Nanobody variants against the Jeotgalibacillus anti-sigma F factor antagonist

The surface this nanobody covers on the Jeotgalibacillus anti-sigma F factor antagonist consists mainly of an exposed strand edge and a neighboring helix, with hydrophobic side chains between them and charged ones around the rim. Nothing here is measured: structures and outcomes alike are computed.

Target sequence: MACKVEAEIKGNILLLRMEGELDHHEVESIRSELTQLMDKNEIKHLVLNLSNLEFMDSSGLGLILGRYKSIQKAGGNVVLCSASPQVKRLFEMSGMFRILMVELSEERAFSRLGAVQ

Starting nanobody: QVQLVESGGGMVQPGGSLRLSCAASGFTFSSYFMSWVRRAPGKGPEWVSYITSSGYMSIYADSVKGRFTISRDNAKNTLYLQMNSLKPEDTALYYCARESQDKNRVYDYWGQGTQVTVSS

In silico complex, binder last:
């Protein structure tokens, strides 16, 4: 299943809804294009909805971690509002839940980010 | 000599579907973000959707979200718009547009447009 990413911009918050599989075939292109999109739109915060992402490997994890580091350095936040079972287990084993904010929905993620601004 | 040629428009009843295509030539298609923009009778241009150069990321206007799907085939230099659950307010001339890499311009090249008419 090819990776698809639907994006939505609300002010300085970028929401990404990822579907399919995220592995090394897509990661460099997505990384480059995400950087371009975030710079063009002056994005500060990222919300991730990974509920339909059926598979992620270590290169996909590196993409998320790299984006987290970049956003944190600029004073922003990354919020996870959903993940598939496989991605949840990967995030548990890799320690990602220690660094990402987690909310129950996209709506709650936007509310959380509005409160910290 | 950048060329963008849209096709696939036509007349359809409300609730119907159409698939638009845009054939690109004269540039490295896979290096550019691409957009669909529409112009309804008596109105200014309205951005519909765009897709990143790789095709992995797409963004939609609220008015079409959940009904339209943008895609591209970089091997065929073709941009697509699948339009489902069409409504009369979707009636417009639909343009394929290349996103400018210049910060002062949104689009630098346009096609001629393909007409979509949704009526009973």
């Amino acid at each position: 299943m090819a990776c698809k990413v639907e994006a939505e911009i609300k002010g300085n918050i970028l929401l990404l809804r990822m579907e399919g599989e995220l592995d090394h075939h897509e990661v460099e292109s997505i990384r480059s294009e995400l950087t371009q999109l975030m710079d063009k739109n002056e994005i500060k915060h990222l919300v991730l909805n990974l509920s339909n992402l059926e598979f992620m490997d270590s290169s996909g994890l590196g993409l998320i971690l790299g984006r987290y580091k970049s956003i944190q350095k600029a004073g922003g936040n990354v919020v996870l509002c959903s993940a598939s079972p496989q991605v949840k287990r990967l995030f548990e084993m890799s320690g990602m839940f220690r660094i990402l904010m987690v909310e129950l929905s996209e709506e709650r993620a936007f509310s959380r980010l509005g409160a910290v601004q | 000599q950048v060329q963008l040629v849209e096709s696939g428009g036509g007349m359809v009843q409300p609730g119907g579907s159409l698939r638009l295509s845009c054939a690109a030539s004269g540039f490295t298609f896979s290096s550019y973000f691409m957009s669909w923009v529409r112009r309804a009778p008596g109105k200014g241009p309205e951005w519909v959707s765009y897709i990143t150069s790789s095709g992995y990321m797409s963004i939609y206007a609220d008015s079409v979200k959940g009904r339209f799907t943008i895609s591209r085939d970089n091997a065929k230099n073709t941009l697509y718009l699948q339009m489902n659950s069409l409504k009369p307010e979707d009636t417009a001339l639909y343009y394929c547009a290349r996103e400018s890499q210049d910060k002062n311009r949104v689009y630098d090249y346009w096609g001629q447009g393909t007409q979509v008419t949704v009526s009973s």

Numbering runs sequentially along each chain, without an antibody scheme. At the start, the binder's CDR2 pairs with the target strand at Val5 and Ala7 and reaches Glu33 on the helix, while CDR3 meets target Lys40. Each design modifies the baseline, meaning the best design so far, and is compared with it.

1. Binder Ser54 in CDR2 hydrogen-bonds to target Glu33 through both backbone and side chain. Is glycine in its place expected to enhance or reduce affinity? Neither is expected, so the baseline stays. The backbone bond survives, and a new one from binder Tyr56 to Glu33 may offset the missing hydroxyl.

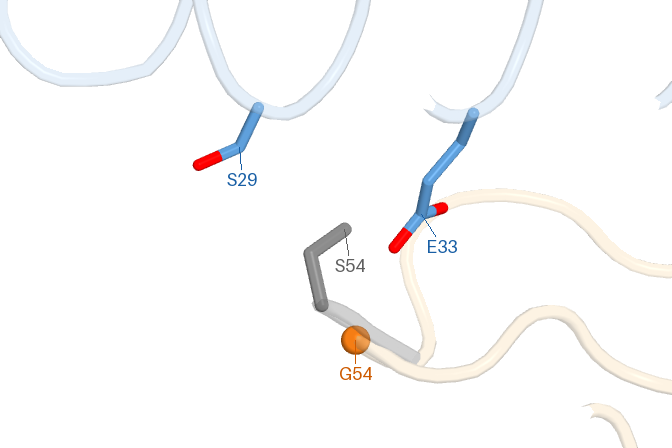
Glycine in place of Ser54, near target Ser29 and Glu33, with the old side chain gray, the new residue orange and target residues blue. Dashes in these pictures mark polar contacts in a single prediction; the description keeps to bonds found in a majority of the models.

2. Binder Phe33 in CDR1 rests against target Glu33 and Gln36. Is leucine in its place an improvement? No, it is predicted to be a large step backward. No reliable bound arrangement emerges, which suggests that the broad ring helps seat the binder on the helix.

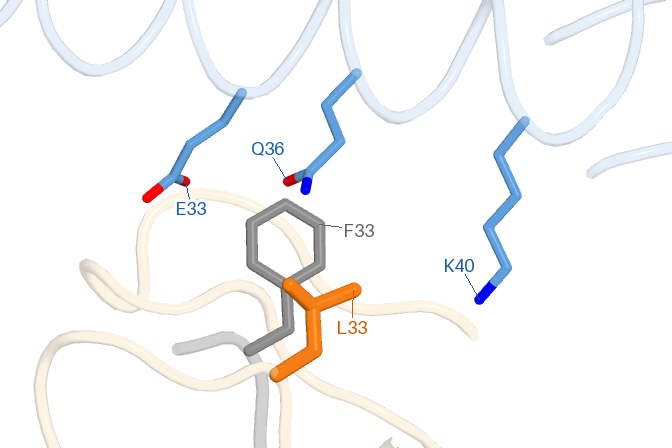
Leucine in place of Phe33, with target Glu33, Gln36 and Lys40.

3. Binder Gly55 in CDR2 only grazes target Lys4. Does glutamine in its place raise binding? It doesn't; predicted binding falls sharply. The binder can no longer be placed with confidence, perhaps because this turn needs backbone angles that glycine adopts most easily.

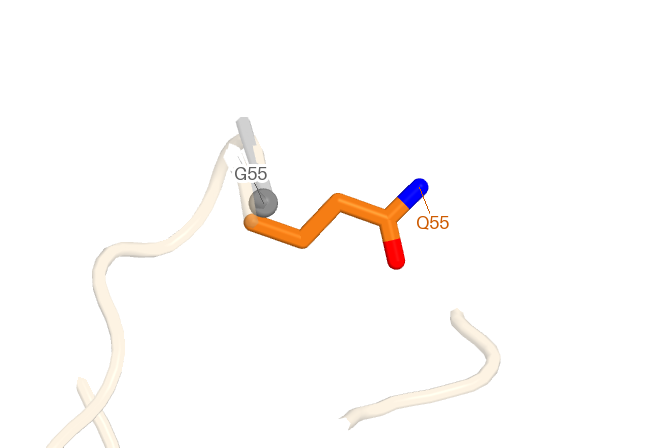
Glutamine in place of Gly55, with no target residue near enough to draw.

4. Binder Met57 in CDR2 lies against target Val5 and Leu34, between strand and helix. What would you expect from isoleucine in its place? Expect stronger binding, probably; this becomes the baseline. The partners are unchanged, but a less flexible, beta-branched side chain may suit the extended backbone and cost less to immobilize.

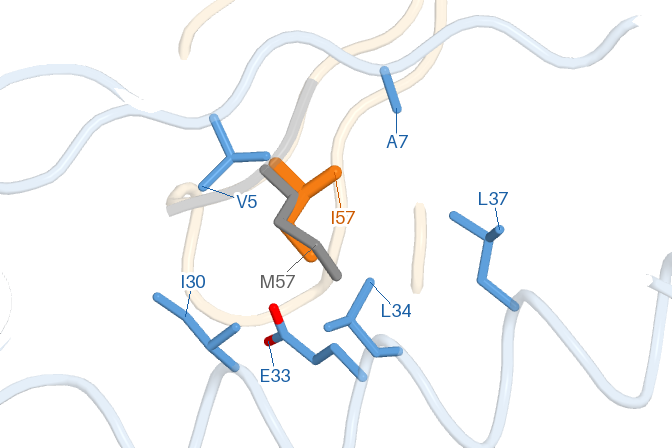
Isoleucine in place of Met57, among target Val5, Ile30, Leu34 and Leu37.

5. Binder Ile57 touches target Val5 and Leu34, while Ser100 in CDR3 has no steady partner. Are leucine in place of Ile57 and tryptophan in place of Ser100 likely to hurt? No, the predicted interaction stays about the same, and neither is kept. Leucine adds target Ile30 and tryptophan brushes Lys40, but their effects cannot be separated.

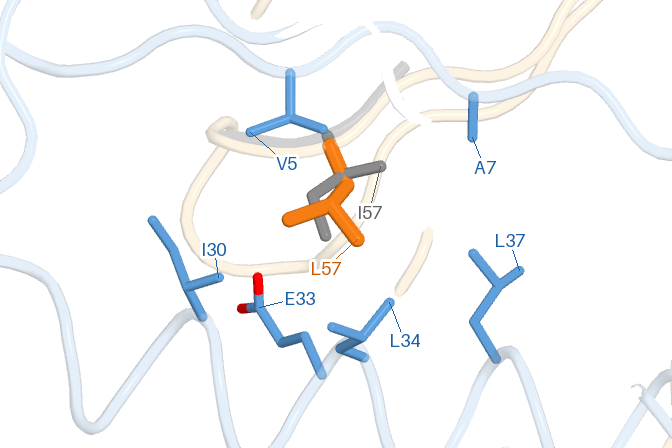
Leucine in place of Ile57, among target Val5, Ile30, Leu34 and Leu37.

6. Binder Thr52 in CDR2 presses on target Glu33 and hydrogen-bonds to it. Should proline in its place enhance or reduce affinity? It is expected to reduce it. Proline keeps the packing but cannot donate a hydrogen bond, and binder Ser53 and Ser54 lose their side-chain bonds too. New backbone bonds to Glu33 apparently fail to compensate.

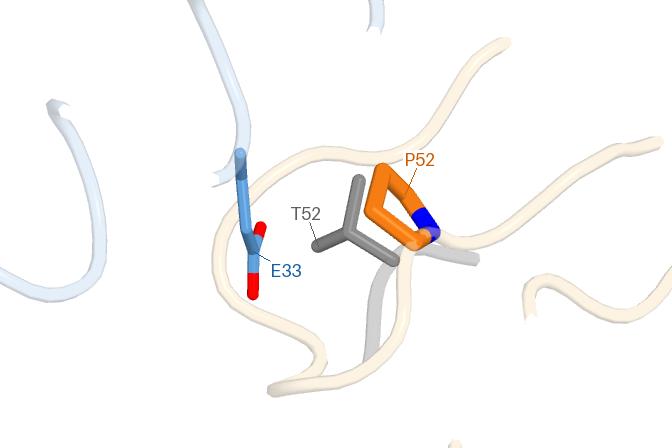
Proline in place of Thr52, beside target Glu33.

7. Binder Ser58 in CDR2 pairs backbone to backbone with target Val5 and Ala7. Does leucine in its place improve on the baseline? No, it is predicted to be on par. The pairing persists, and an added contact with target Lys4 seems to count for little.

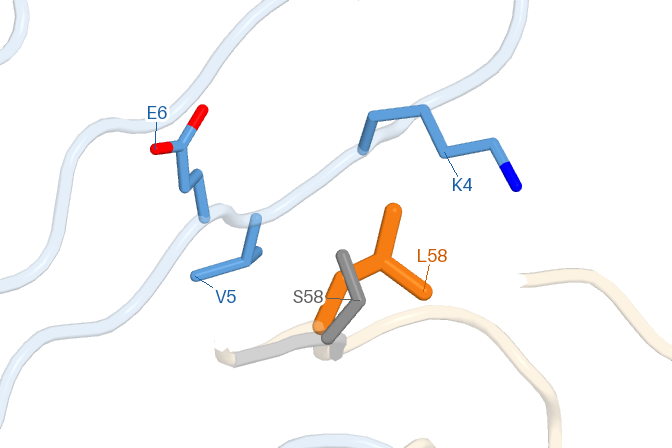
Leucine in place of Ser58, along target Lys4, Val5 and Glu6.

8. With Ile57 present, binder Ser54 still bonds to target Glu33 through backbone and hydroxyl. Does glycine in place of Ser54 raise binding here? It doesn't; modelled binding is flat. Binder Ser53 also loses its side-chain bond, but new backbone bonds, from Gly55 to target Lys4 and Tyr56 to Glu33, may balance the losses.

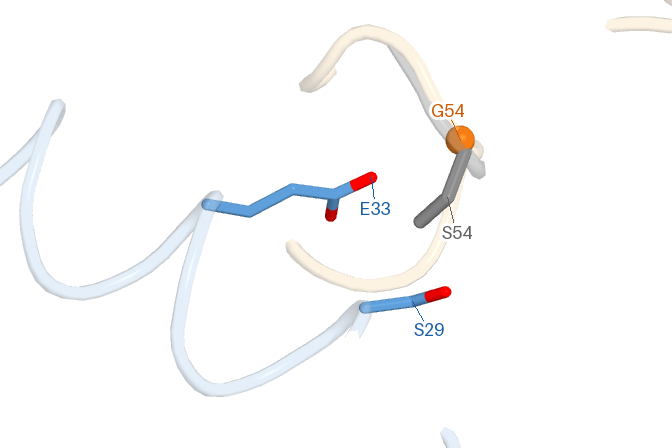
Glycine in place of Ser54, beside target Ser29 and Glu33.

9. Binder Tyr56 in CDR2 pairs with the backbone of target Val5 and leans on Glu26, Ser29 and Ile30. What would you expect from phenylalanine in its place? Weaker binding is the prediction. All those contacts remain, so they don't explain the drop; a ring without its hydroxyl may suit this partly polar spot less well.

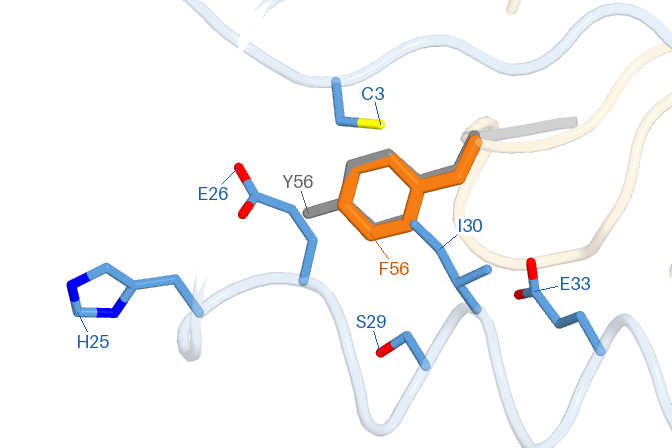
Phenylalanine in place of Tyr56, near target Glu26, Ser29 and Ile30.

10. Binder Asn104 in CDR3 makes no lasting target contact. Is glycine in its place likely to hurt? No, it is predicted to help, and it joins the baseline. Glycine only skims target Lys40, so the benefit may come from letting the loop settle more comfortably.

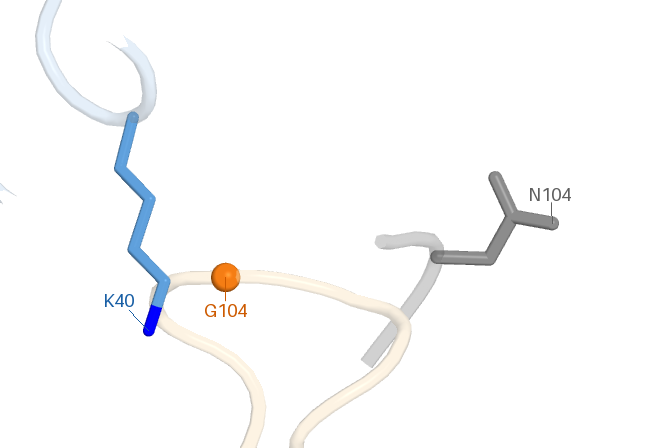
Glycine in place of Asn104, near target Lys40, with the old binder laid onto the new pose.

11. Binder Ser58 holds target Val5 and Ala7 through its backbone alone. Is phenylalanine in its place expected to enhance or reduce affinity? It is expected to enhance it, and is carried forward. The pairing holds while the ring lies across target Lys4, Val5 and Glu6. This wider coverage than leucine's plausibly outweighs packing lost by binder Ile59 and Tyr60.

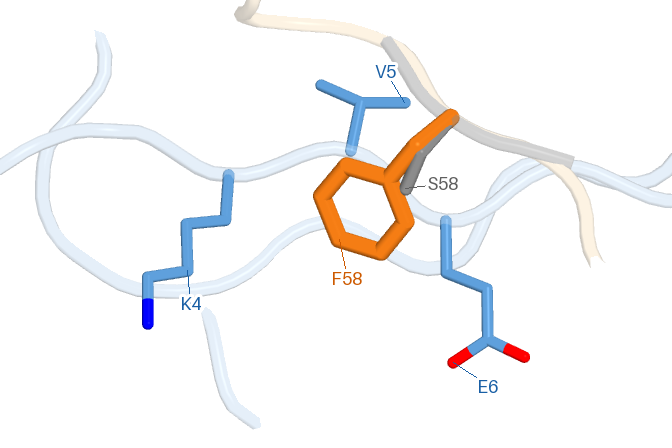
Phenylalanine in place of Ser58, along target Lys4, Val5 and Glu6.

12. Binder Tyr56 covers target Glu26, Ser29 and Ile30 and pairs with Val5. Is tryptophan in its place an improvement? No, it is a predicted step backward. It keeps those contacts and reaches target Cys3, while binder Phe33 loses touch with Glu33. The bulkier ring may shift the fit, though the cause is unclear.

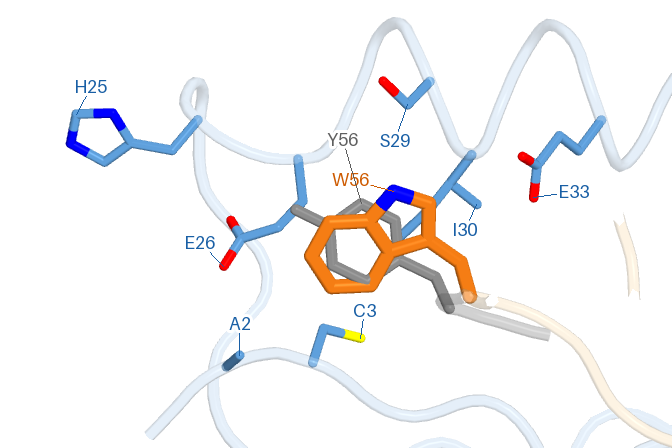
Tryptophan in place of Tyr56, near target Cys3, Glu26, Ser29 and Ile30.

13. Binder Ser54 retains its bonds to target Glu33 alongside Phe58 and Gly104. Does glycine in place of Ser54 raise binding now? It doesn't; computed binding stays level. Side-chain bonds from binder positions 53 and 54 give way to contacts between Tyr56 and Glu33, apparently an even trade.

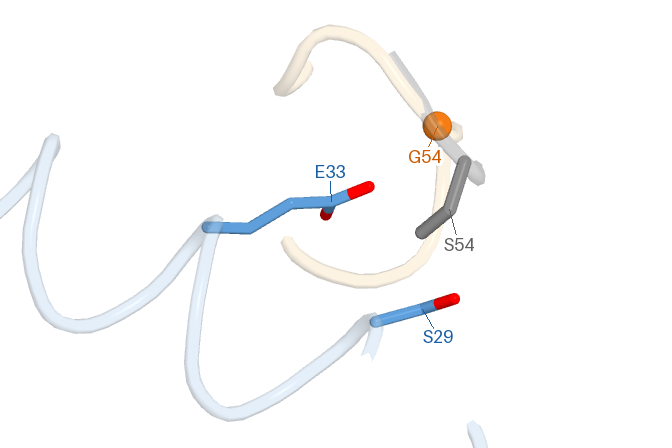
Glycine in place of Ser54, with target Ser29 and Glu33.

14. The ring of binder Tyr56 sits on target Glu26, Ser29 and Ile30. What would you expect from serine in its place? Expect roughly unchanged binding, so tyrosine stays. The packing disappears while the backbone bond to target Val5 survives, suggesting that the ring brings little net benefit.

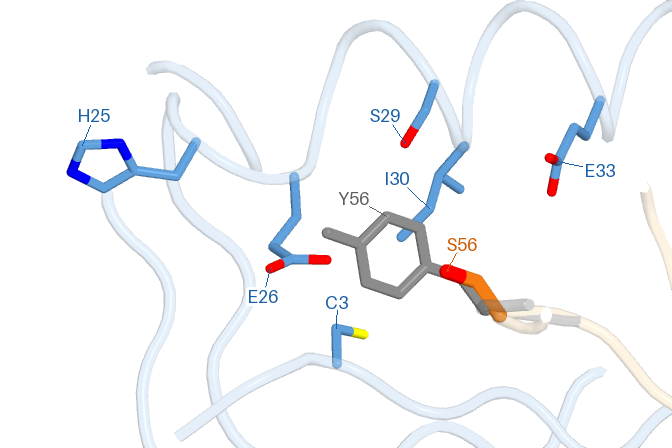
Serine in place of Tyr56, near target Glu26, Ser29 and Ile30.

15. Is alanine in place of binder Tyr56, over that same target patch, likely to hurt? No, the modelled interaction is about the same. Again only the bond to target Val5 remains, so serine's hydroxyl is probably not what makes a small residue acceptable.

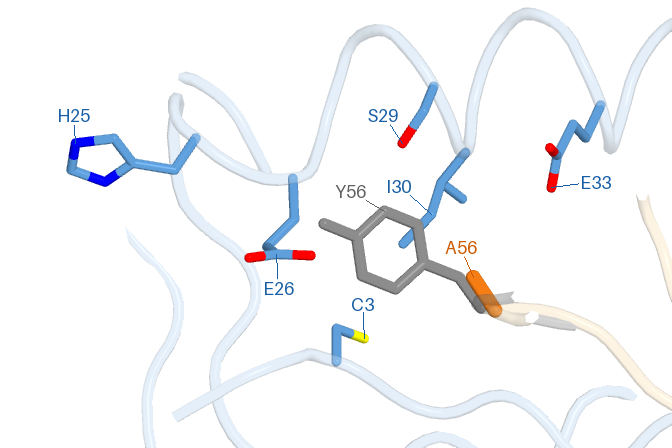
Alanine in place of Tyr56, near target Glu26, Ser29 and Ile30.

16. Binder Thr52 bonds to target Glu33, and Phe58 covers Lys4 through Glu6. Should arginine in place of Thr52, with leucine in place of Phe58, enhance or reduce affinity? A large reduction is expected. Arginine forms a salt bridge with Glu33 and bonds to target Gln36, but binder Phe33 and Tyr50 lose their helix packing, and leucine's side chain reaches only Lys4. Crowding at the helix and thinner strand coverage may both contribute.

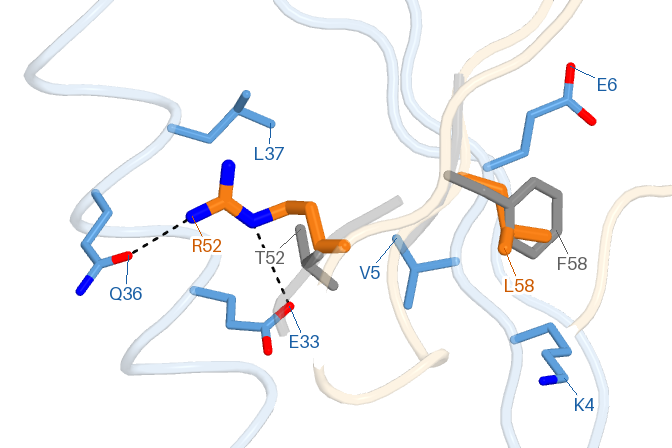
Arginine in place of Thr52 and leucine in place of Phe58, with target Lys4, Val5, Glu6, Glu33 and Gln36.

17. Binder Ser54 bonds to target Glu33, and Ser100 now grazes Lys40. Is glycine in place of Ser54, with aspartate in place of Ser100, an improvement? Yes, a predicted improvement, and both enter the baseline. Gly54 keeps its backbone bond, Asp100 gains a backbone hydrogen bond to Lys40, and binder Phe33 now meets that lysine. Since Gly54 alone is neutral on the same baseline, aspartate probably makes the difference, perhaps by complementing the lysine's positive charge.

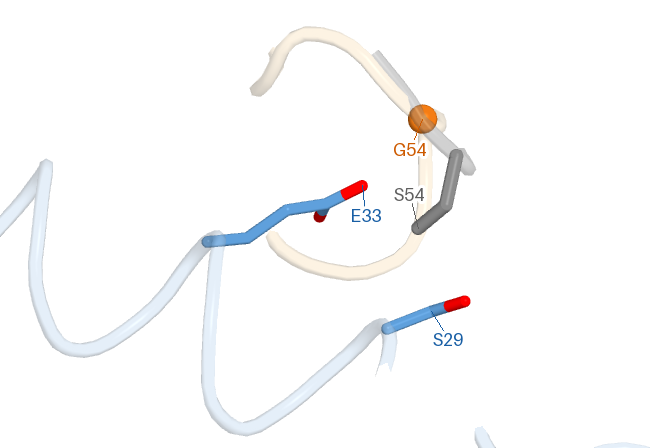
Glycine in place of Ser54, next to target Ser29 and Glu33.

18. Binder Tyr56 lies on target Glu26, Ser29, Ile30 and Glu33, and Ile57 nestles among Val5, Glu33, Leu34 and Leu37. Does glutamine in place of Tyr56, with tyrosine in place of Ile57, raise binding? It doesn't; it lowers predicted binding. Glutamine hydrogen-bonds to Glu26, Ser29 and Ile30, and tyrosine extends to target Leu16 and Ile30. Burying bulk and polar groups may cost more than these contacts repay, but neither change can be blamed alone.

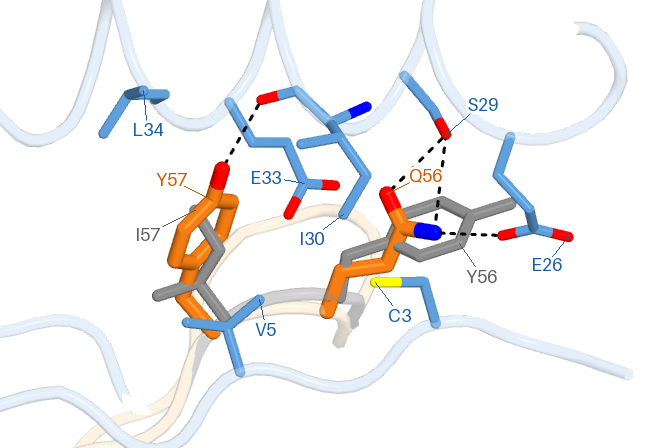
Glutamine in place of Tyr56 and tyrosine in place of Ile57, with target Val5, Glu26, Ser29, Ile30 and Leu34.

19. Binder Thr52 touches and hydrogen-bonds to target Glu33. What would you expect from aspartate in its place? Expect weaker binding, most likely. The hydrogen bond gives way to neighboring negative charges, and binder Tyr56 loses its hold on Glu33. Repulsion probably outweighs the bonds that binder Ser53 regains.

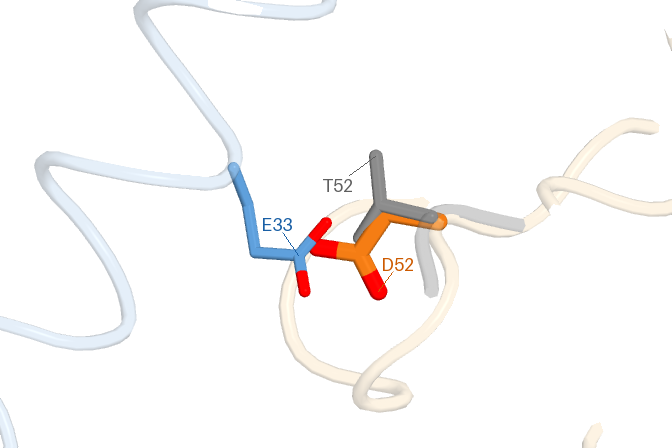
Aspartate in place of Thr52, beside target Glu33.

Design 17 is the best overall. It carries Gly54, Ile57, Phe58, Asp100 and Gly104, has a confidently modelled interface, and is predicted to bind far better than the start.

Its sequence: QVQLVESGGGMVQPGGSLRLSCAASGFTFSSYFMSWVRRAPGKGPEWVSYITSGGYIFIYADSVKGRFTISRDNAKNTLYLQMNSLKPEDTALYYCAREDQDKGRVYDYWGQGTQVTVSS

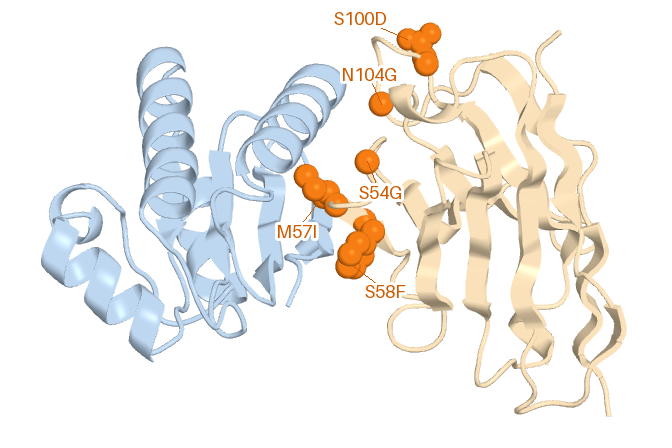
The whole final complex, with the target pale blue, the binder pale orange and side chains that differ from the start as orange spheres.

Against this target, the predictions favor a binder that pairs with the strand edge through the backbones of positions 56 and 58, lays phenylalanine along it at 58, and fits a branched aliphatic residue such as isoleucine between strand and helix at 57. Target Glu33 is best served by a small, neutral hydrogen-bond donor, threonine, at binder position 52, while 54 can be serine or glycine. Around target Lys40, they favor an acidic CDR3, with the Glu99 salt bridge, aspartate at 100 and glycine at 104.

They also favor keeping binder Phe33 and Gly55. Position 56 accepts tyrosine, serine or alanine, but fares worse with phenylalanine or tryptophan. Proline and aspartate at 52 are best avoided, as are the combinations of Arg52 with Leu58 and Gln56 with Tyr57, whose new contacts come with weaker predicted binding.